The starting design is an antibody Fv that sits against the RCK N-terminal domain of probable potassium channel protein 2 from Methanocaldococcus jannaschii, using all three heavy CDRs and CDR-L3. Every structure and binding outcome here is computed by a prediction model rather than measured.

Target sequence: KDHYIICGYGRLGKVVGEKFIEENIPFIAIDINEDVLKEEYEKYPDKFLYIVGDAKKEEVLKKAKIDKAKGLIATLPSDADNVFLTLTARELNPNILITAKADEKEAIRKLKIAGANRVVS

Starting design: VH: EVQLVQSGAEVKKPGSSVKVSCKASGYSFITSIISWVRQAPGQGLEWMGEIDVVLDLKYYAQKFQGRVTITADESTSTAYMELSSLRSEDTAVYYCARLSEDSPTAFDYWGQGTLVTVSS VL: NFMLTQPHSVSESPGKTVTISCTRSSGSISSNSVQWYQQRPGSAPTTVIYRNDERPSGVPDRFSGSIDSSSNSASLTISGLKTEDEADYYCQSWDQLLLSTVFGGGTKLTVL

Computed backbone of the complex, before any changes:
Amino acid sequence: KDHYIICGYGRLGKVVGEKFIEENIPFIAIDINEDVLKEEYEKYPDKFLYIVGDAKKEEVLKKAKIDKAKGLIATLPSDADNVFLTLTARELNPNILITAKADEKEAIRKLKIAGANRVVS
Amino acid sequence: EVQLVQSGAEVKKPGSSVKVSCKASGYSFITSIISWVRQAPGQGLEWMGEIDVVLDLKYYAQKFQGRVTITADESTSTAYMELSSLRSEDTAVYYCARLSEDSPTAFDYWGQGTLVTVSS
Amino acid sequence: NFMLTQPHSVSESPGKTVTISCTRSSGSISSNSVQWYQQRPGSAPTTVIYRNDERPSGVPDRFSGSIDSSSNSASLTISGLKTEDEADYYCQSWDQLLLSTVFGGGTKLTVL
């Protein structure tokens, strides 16, 4: 409740997650790679909550309680995946703050259309 | 509770720069998106740009592109707006405002405003 | 890249009801939520309506907001007008294509 969802726990996701840990901001991390998540859990077992799964899937976002989240950070490796994730997240929560990563200029426009409030290049 | 406290009024000469501060308290600053909005005497509100603090992600209105720089210092919970190459038409009250936690497009708290006067 | 158009001024007597319009020039008013801010002379704006029709804590229920898709407009309605309601009122929305905030031109409310 009133938490953030970090989709993709690579370089950017980890930077955001560790800032949230330092500031005691509640969040749930989602990544398909369990090893990355377990490694971070071992460093911060009382503060790091995670779901192993594909963040593009509705059931995974619902497990993360997206209907009660206030922010989502879309940092999957592929621009196409971030566009799909953004579309799905906006359908599930019209009011959530969505910030999405884009590697290509073309993806910036698509992420805006998909419902991202902010886009990181 | 939640407060945004801005730096004091400034008088500047044309061609110089001004840097206005906005210190946040009463909530966790790192999750903030802070916008800067100005209001010339007798005029309406004009959005200048914003910063997403945790990502250091900045957006500027086209009118101010190249002249405005918005930054944040997480250690002091303070956002800054710097406007360069000042002209007399930049005389205005400058506000910071926080994006609402309940809506990604609404402001819920405003600073008290900082009057910047540009005169020769 | 849209504009929000408000009447320049409105006036009404204490105890009556006033409605301030906010018309979007292109794209749908329903695309993003509309907010309303009250600004008394010499003071910073304060939020009186967000998400089209919701009131922040402390805002009296005589302030209400609505959306009319057919006229592509939002409205702020103040019933039971009080002299303290005399202020400038701004509507605001989000431009999803430019990722930027758009303010209406403002409406001066006079309570006679």

Numbering is sequential along each chain. In CDR-H1, heavy Ile30 and Thr31 lie on the surface around target Ile25. CDR-H2 runs past target Thr99 and along the strand from Arg118 to Val120, while heavy Pro104 in CDR-H3 rests on target Asn95, Leu97 and Asn117. CDR-L3 meets the region around target Lys112. Heavy Glu50, Glu74 and Glu101 form salt bridges with target Arg118, Lys19 and Lys70, respectively. Each trial modifies the best design so far, called the template, and is compared with it.

## Trial 1: CDR-H1 and CDR-L3

The predicted grip of the heavy p.Ile30Arg/p.Ser32Ala, light p.Gln96Asn variant on the target loosens. In the template, heavy Ile30 lies against target Lys19, Glu23 and Ile25, heavy Ser32 has no consistent partner, and light Gln96 hydrogen-bonds to the backbone of target Lys112 and Ala116. Arginine may sit poorly beside target Lys19, and asparagine may be too short to reach that backbone. The variant cannot be placed reliably, however, so both explanations are conjecture. The template is unchanged.

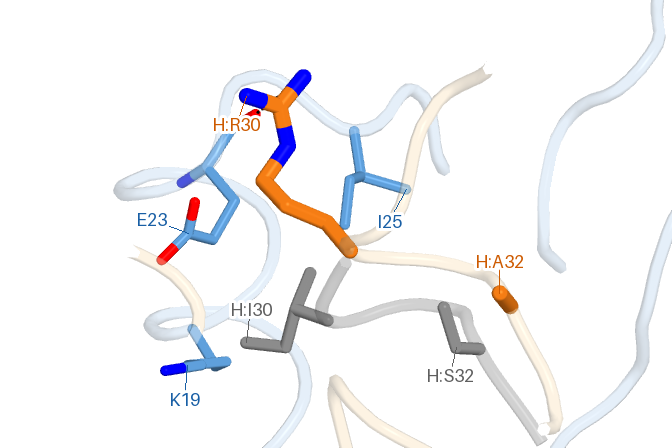
Heavy p.Ile30Arg/p.Ser32Ala, with old side chains in gray, new ones in orange, and target Lys19, Glu23 and Ile25 in blue. Each close-up shows one of several predicted models, with close polar atoms joined by dashes; the text counts only contacts that most of the models share.

## Trial 2: CDR-H1 and CDR-H3

If heavy p.Ile33Thr/p.Glu101Asp/p.Pro104Asn is introduced, the predicted verdict for binding is severe impairment. Heavy Ile33 and Pro104 both cover target Leu97 in the template, and heavy Glu101 pairs with target Lys70. Polar side chains plausibly make poor partners for that leucine, but the variant has no trustworthy bound structure and no single substitution can be blamed. None is kept.

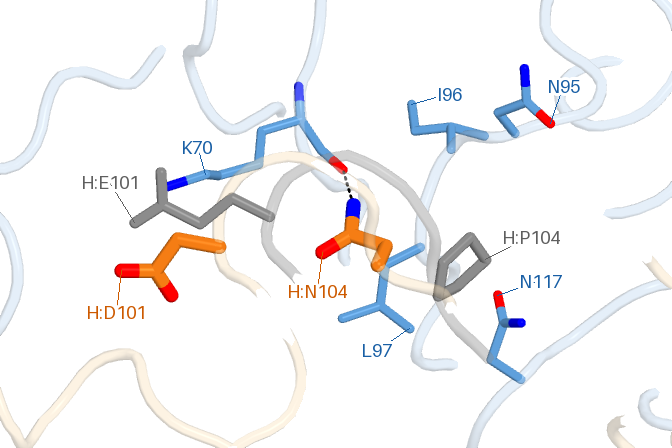
Heavy p.Glu101Asp/p.Pro104Asn with target Lys70, Asn95, Leu97 and Asn117.

## Trial 3: Heavy 104 and light 99

If you make heavy p.Pro104Met and light p.Leu99Gln, predicted binding goes down. Heavy Met104 keeps target Leu97 but gives up Asn95 and Asn117, and heavy Ile33 comes away from target Leu97 and Arg118. Light Gln99 stays on target Lys112, exchanging contact with Asn117 for a hydrogen bond to the Val119 backbone. That bond and extra CDR-L3 packing on target Lys112 apparently do not repay the losses, so the template stands.

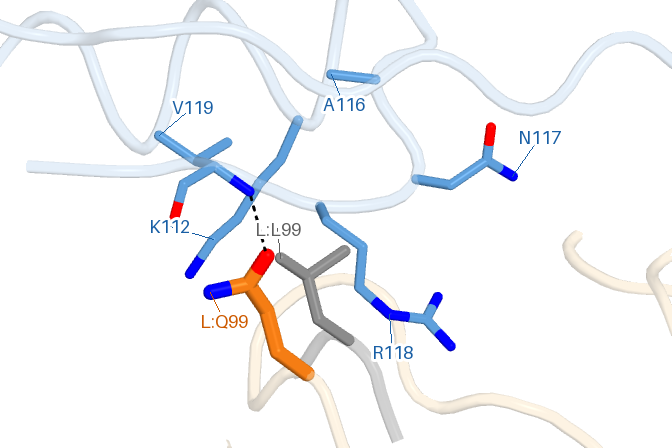
Light p.Leu99Gln with target Lys112, Asn117 and Val119.

## Trial 4: CDR-H3 and CDR-L2

For the heavy p.Asp102Tyr/p.Pro104Ile, light p.Arg51Tyr variant, the computed verdict is detrimental. Both tyrosines replace residues that only graze target Asn95: heavy Tyr102 hydrogen-bonds to target Asp2, and light Tyr51 settles against target Asn95. Heavy Ile104 keeps target Leu97 and Asn117 and trades Asn95 for Ile96.

Elsewhere, heavy Thr31 leaves target Tyr4 and bonds to Lys70, heavy Ile33 loses target Arg118, and heavy Val54 loses its backbone hydrogen bond to target Lys19. The new contacts may come at the price of shifting the other loops. The substitutions are dropped.

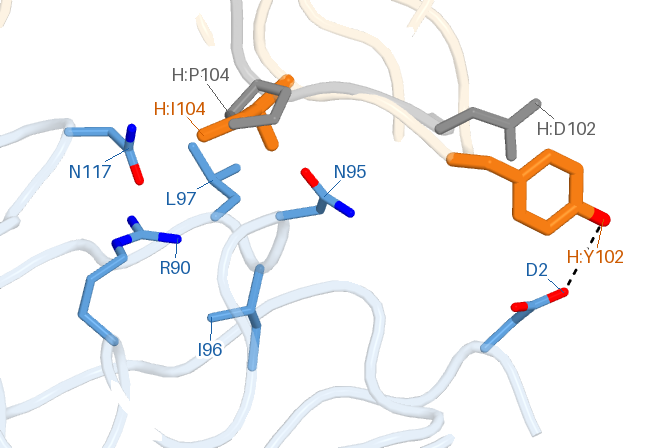
Heavy p.Asp102Tyr/p.Pro104Ile with target Asp2, Asn95, Ile96, Leu97 and Asn117.

## Trial 5: Heavy 54 and light 99

Per the model, heavy p.Val54Trp with light p.Leu99Asp probably lowers affinity for the target sharply. In the template, heavy Val54 touches target Lys19, and light Leu99 lies against target Lys112 and Asn117. The variant yields no dependable binding arrangement. Tryptophan may be too bulky, or aspartate may be a poor substitute for leucine's nonpolar surface even beside a lysine. The starting design remains the template.

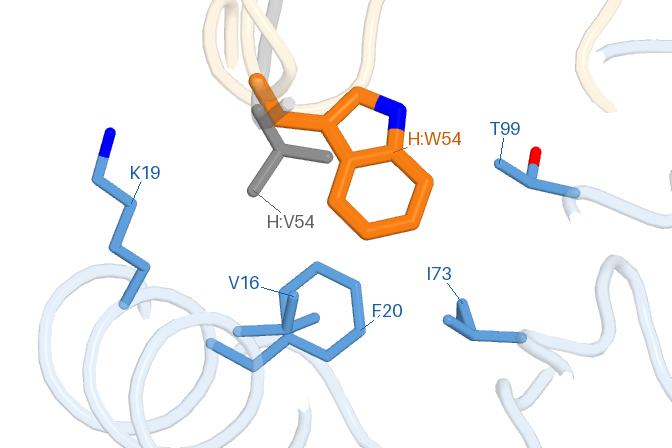
Heavy p.Val54Trp with target Val16, Lys19 and Phe20.

## Trial 6: Heavy 55 and light 97

The modelled grip of the heavy p.Leu55Phe, light p.Leu97Met variant tightens. Where heavy Leu55 reaches only target Thr99, phenylalanine also meets Val16, Ile73 and Val120, a hydrophobic patch spanning helix and sheet. Light Met97 preserves the backbone hydrogen bond to target Lys112 and adds contact with Ile113.

Broader nonpolar burial is the likely gain, although heavy Val54, heavy Leu57 and light Trp94 each lose some packing. This trial alone cannot divide the credit, and both substitutions enter the template.

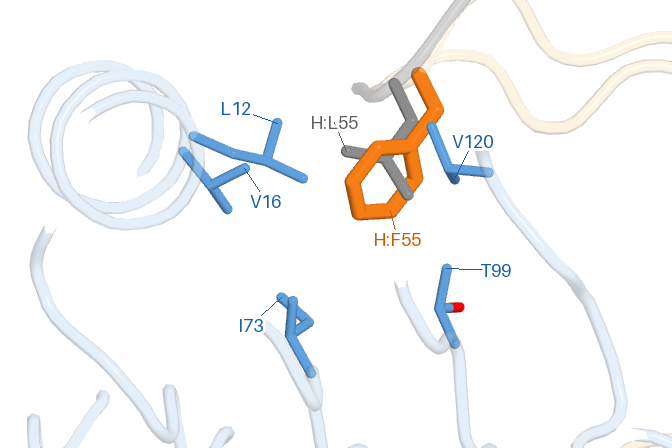
Heavy p.Leu55Phe with target Leu12, Val16, Ile73, Thr99 and Val120.

## Trial 7: Valine at heavy 55

If heavy p.Phe55Val is introduced, the expected result is impaired binding. Valine retains target Val120 but loses Val16, Ile73 and Thr99, presumably because it is too short to span the patch. Heavy Val54 regains its packing against target Lys19, which does not compensate. Heavy Phe55 stays.

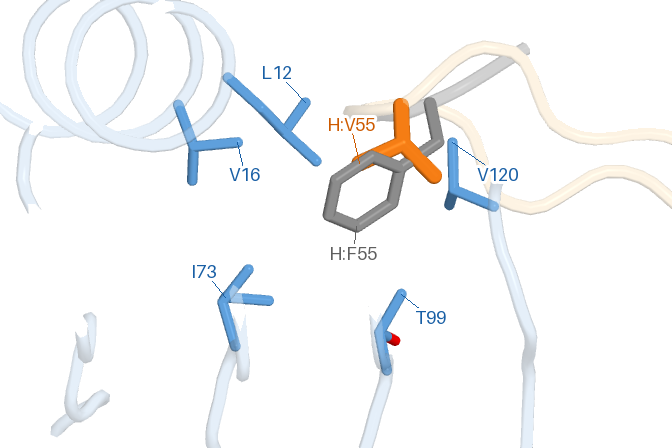
Heavy p.Phe55Val with target Val16, Ile73, Thr99 and Val120.

## Trial 8: Heavy 31 and CDR-L3

If you make heavy p.Thr31Ile and light p.Trp94Tyr/p.Met97Pro, predicted binding falls steeply. Heavy Ile31 adds target Phe20 to the existing contacts with Tyr4 and Ile25. Light Tyr94 hydrogen-bonds to target Arg118, which the tryptophan only brushes.

Light Pro97, however, loses both the backbone hydrogen bond to target Lys112 and the contact with Ile113. Proline has no amide hydrogen and restricts loop shape, making it the leading suspect, though it is not tested alone. The template is retained.

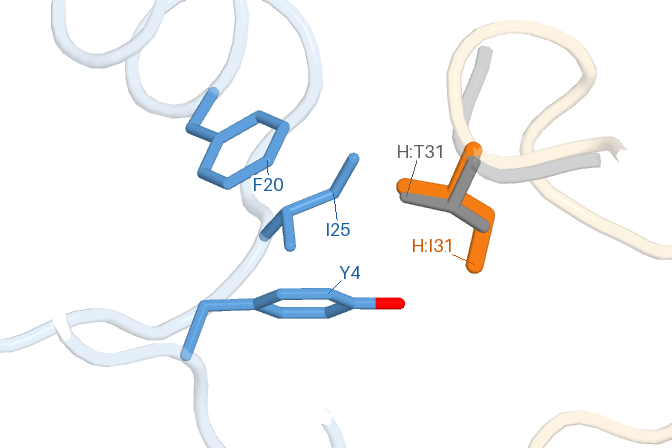
Heavy p.Thr31Ile with target Tyr4, Phe20 and Ile25.

## Trial 9: Heavy 55 and 59

Per the model, heavy p.Phe55Tyr/p.Tyr59Gln probably leaves affinity about the same. Heavy Tyr55 covers the same target residues as phenylalanine. Heavy Gln59 gives up tyrosine's packing on target Arg118 and its hydrogen bond to the Val119 backbone, while light Trp94 picks up Arg118 and heavy Leu57 picks up Val119. Either ring seems to suit heavy 55, and neighbours may cover for heavy Tyr59, although opposing effects could be cancelling. Neither substitution is carried forward.

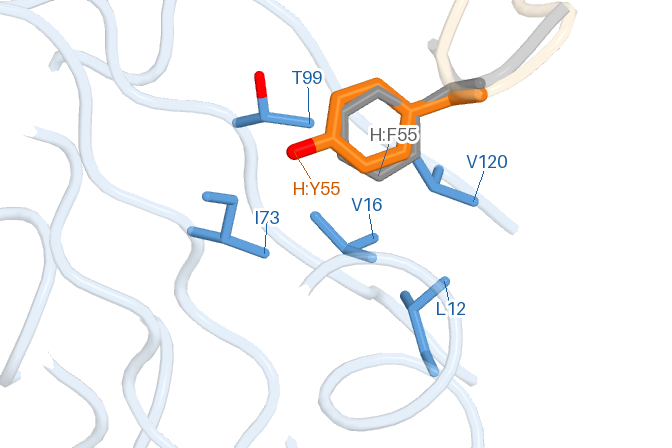
Heavy p.Phe55Tyr with target Val16, Ile73, Thr99 and Val120.

## Trial 10: Aspartate at heavy 101

The predicted grip of the heavy p.Glu101Asp variant tightens. Both acids lie against target Lys70 and form a salt bridge with it, so the contacts do not explain the gain. A shorter side chain may give up less freedom on binding. Heavy Asp101 joins the template, and its result here suggests that the trouble in trial 2 comes from the accompanying substitutions.

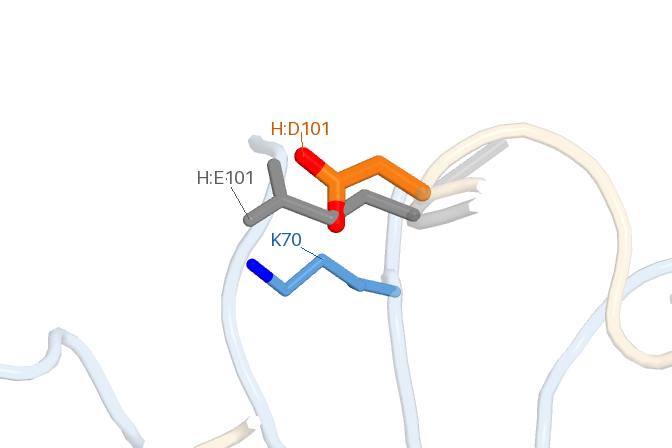
Heavy p.Glu101Asp with target Lys70.

## Trial 11: Leucine at heavy 55

If heavy p.Phe55Leu is introduced, the computed verdict for binding is impairment. In this template the ring touches target Leu12 as well as Val16, Ile73, Thr99 and Val120, whereas leucine keeps only Thr99. This reversion isolates the heavy substitution of trial 6 and supports a contribution from phenylalanine itself. Hydrophobic character without the ring's breadth appears insufficient, and heavy Phe55 is kept.

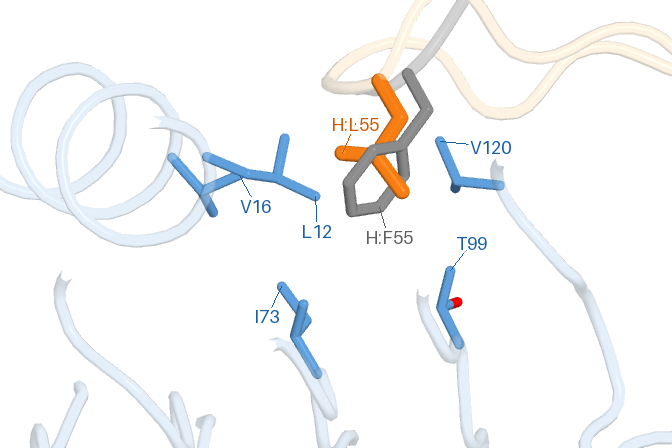
Heavy p.Phe55Leu with target Leu12, Val16, Ile73, Thr99 and Val120.

## Trial 12: Heavy 55, light 32 and light 94

If you make heavy p.Phe55Leu together with light p.Asn32Arg/p.Trp94Tyr, modelled binding goes down. Heavy Leu55 reaches target Val16 and Thr99 but leaves the rest of the patch. Light Arg32 replaces a residue with no regular partner and brings a positive charge close to target Arg90. Light Tyr94 gains a hydrogen bond to the backbone of target Asn117, while heavy Ile33 and Leu57 lose target Arg118. Reduced packing and charge repulsion may both contribute. The template does not change.

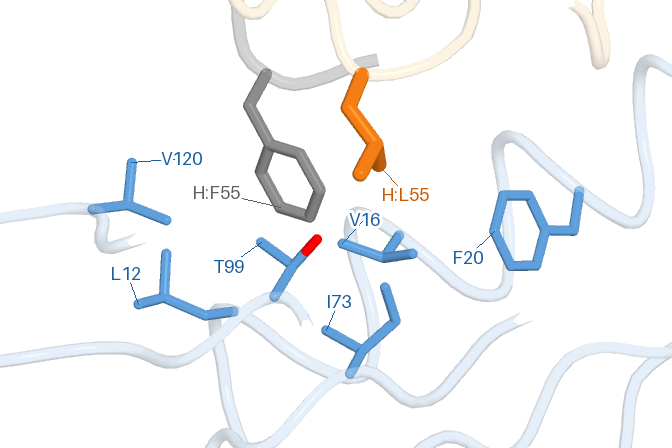
Heavy p.Phe55Leu with target Leu12, Val16, Phe20, Ile73, Thr99 and Val120.

## Trial 13: Heavy 52, heavy 99 and light 98

For the heavy p.Asp52Glu/p.Leu99Ile, light p.Leu98Ser variant, the computed verdict is beneficial. Heavy Asp52 only skims target Thr99 and Arg118, while the longer glutamate lies against Thr99 and hydrogen-bonds to it. Heavy 99 remains at the fringe of target Arg118, and light 98 has no lasting contact in either form.

Heavy Leu57 also gains target Val119 and Val120, and the backbone of heavy Pro104 bonds to target Arg118. Glutamate's reach is the most visible explanation, but the other substitutions could act through loop shape. All three enter the template.

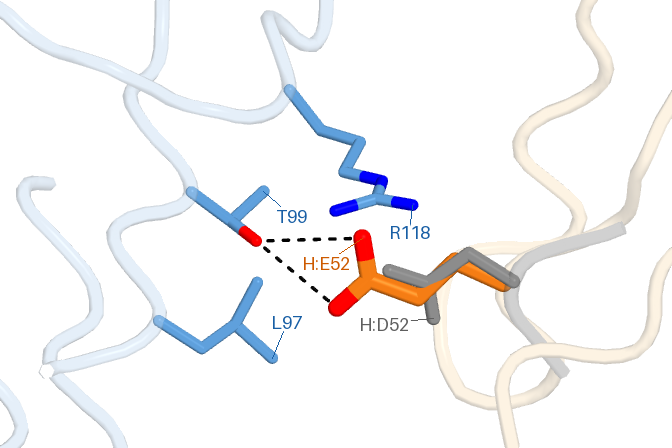
Heavy p.Asp52Glu with target Leu97, Thr99 and Arg118.

## Trial 14: Heavy 101 and light 97

Per the model, heavy p.Asp101Glu with light p.Leu97 restored by p.Met97Leu probably makes little difference to affinity. The salt bridge to target Lys70 and the backbone hydrogen bond to target Lys112 both survive. Light 97 loses target Ile113, and light Arg51 loses target Asn95. In this template, keeping the polar links may matter more than the exact side chains, which tempers the preference for aspartate in trial 10. Heavy Asp101 and light Met97 stay.

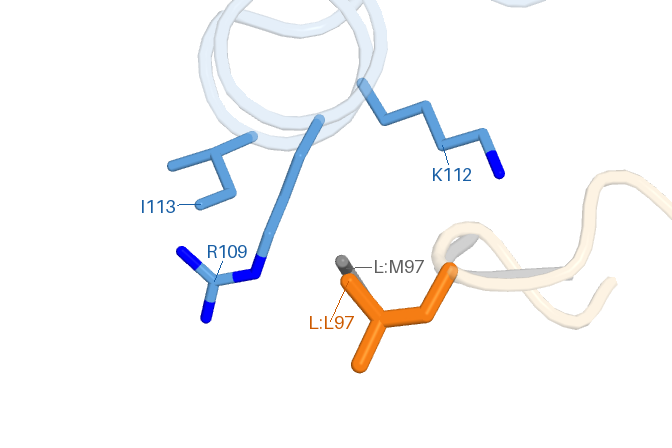
Light p.Met97Leu with target Arg109, Lys112 and Ile113.

## Trial 15: Heavy 50 and 101

The predicted grip of the heavy p.Glu50Trp/p.Asp101Gln variant loosens greatly. Heavy Trp50 still touches target Arg118, and heavy Gln101 hydrogen-bonds to target Lys70, but both salt bridges are gone. Heavy Glu52 also loses its packing on target Thr99, and heavy Leu57 leaves target Arg118. Neutral contacts seem a poor replacement for charge pairing, though tryptophan's bulk may add to the cost and the two positions are not separated. Neither substitution is kept.

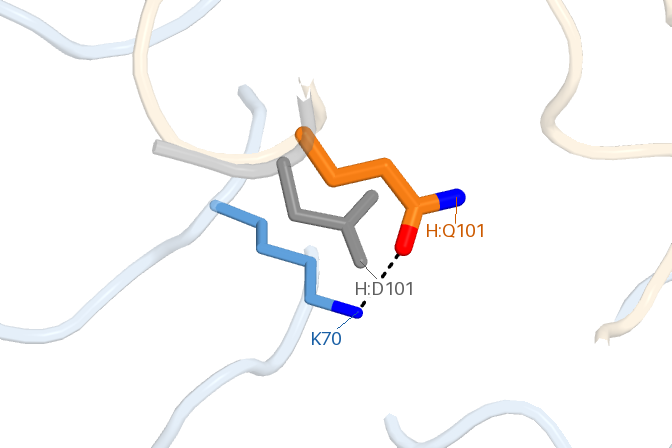
Heavy p.Asp101Gln with target Lys70.

## The resulting design

The best design overall is the template from trial 13, which is predicted to bind far better than the start and has a confidently modelled interface. It carries heavy p.Asp52Glu/p.Leu55Phe/p.Leu99Ile/p.Glu101Asp and light p.Leu97Met/p.Leu98Ser.

Final design: VH: EVQLVQSGAEVKKPGSSVKVSCKASGYSFITSIISWVRQAPGQGLEWMGEIEVVFDLKYYAQKFQGRVTITADESTSTAYMELSSLRSEDTAVYYCARISDDSPTAFDYWGQGTLVTVSS VL: NFMLTQPHSVSESPGKTVTISCTRSSGSISSNSVQWYQQRPGSAPTTVIYRNDERPSGVPDRFSGSIDSSSNSASLTISGLKTEDEADYYCQSWDQMSLSTVFGGGTKLTVL

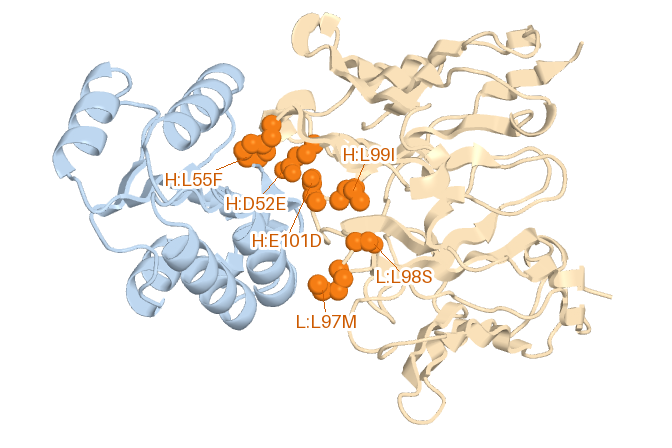
The whole final complex, with the target in pale blue, the binder in pale orange, and side chains that differ from the start as orange spheres.

## What this target wants

The predictions most clearly favor an aromatic ring at heavy 55, spread over target Leu12, Val16, Ile73, Thr99 and Val120. Phenylalanine outperforms leucine and valine in direct comparisons, and tyrosine appears tolerated.

They also favor acids facing the target's basic residues: heavy Glu50 at target Arg118, and aspartate or possibly glutamate at heavy 101 for target Lys70. Heavy Glu74 pairs with target Lys19 but is untested. Heavy Glu52, long enough to reach target Thr99, is favored as part of a group.

Around these positions, the preferred designs keep heavy Ile30 and Thr31 on the surface near target Glu23 and Ile25, a small hydrophobic residue at heavy 54, and heavy Ile33 and Pro104 over target Leu97. In CDR-L3, they keep the hydrogen bonds from light Gln96 and the light 97 backbone to target Lys112, with light Leu99 packed alongside.

The predictions argue against shrinking heavy 55. On the less direct evidence of combined substitutions, they also disfavor neutralizing the acids, replacing heavy Pro104, and placing tryptophan at heavy 54, proline at light 97, a polar residue at light 99 or a positive charge near target Arg90. Several weaker-ranked variants gain hydrogen bonds, so a new contact is best judged alongside the packing and charge pairing lost with it.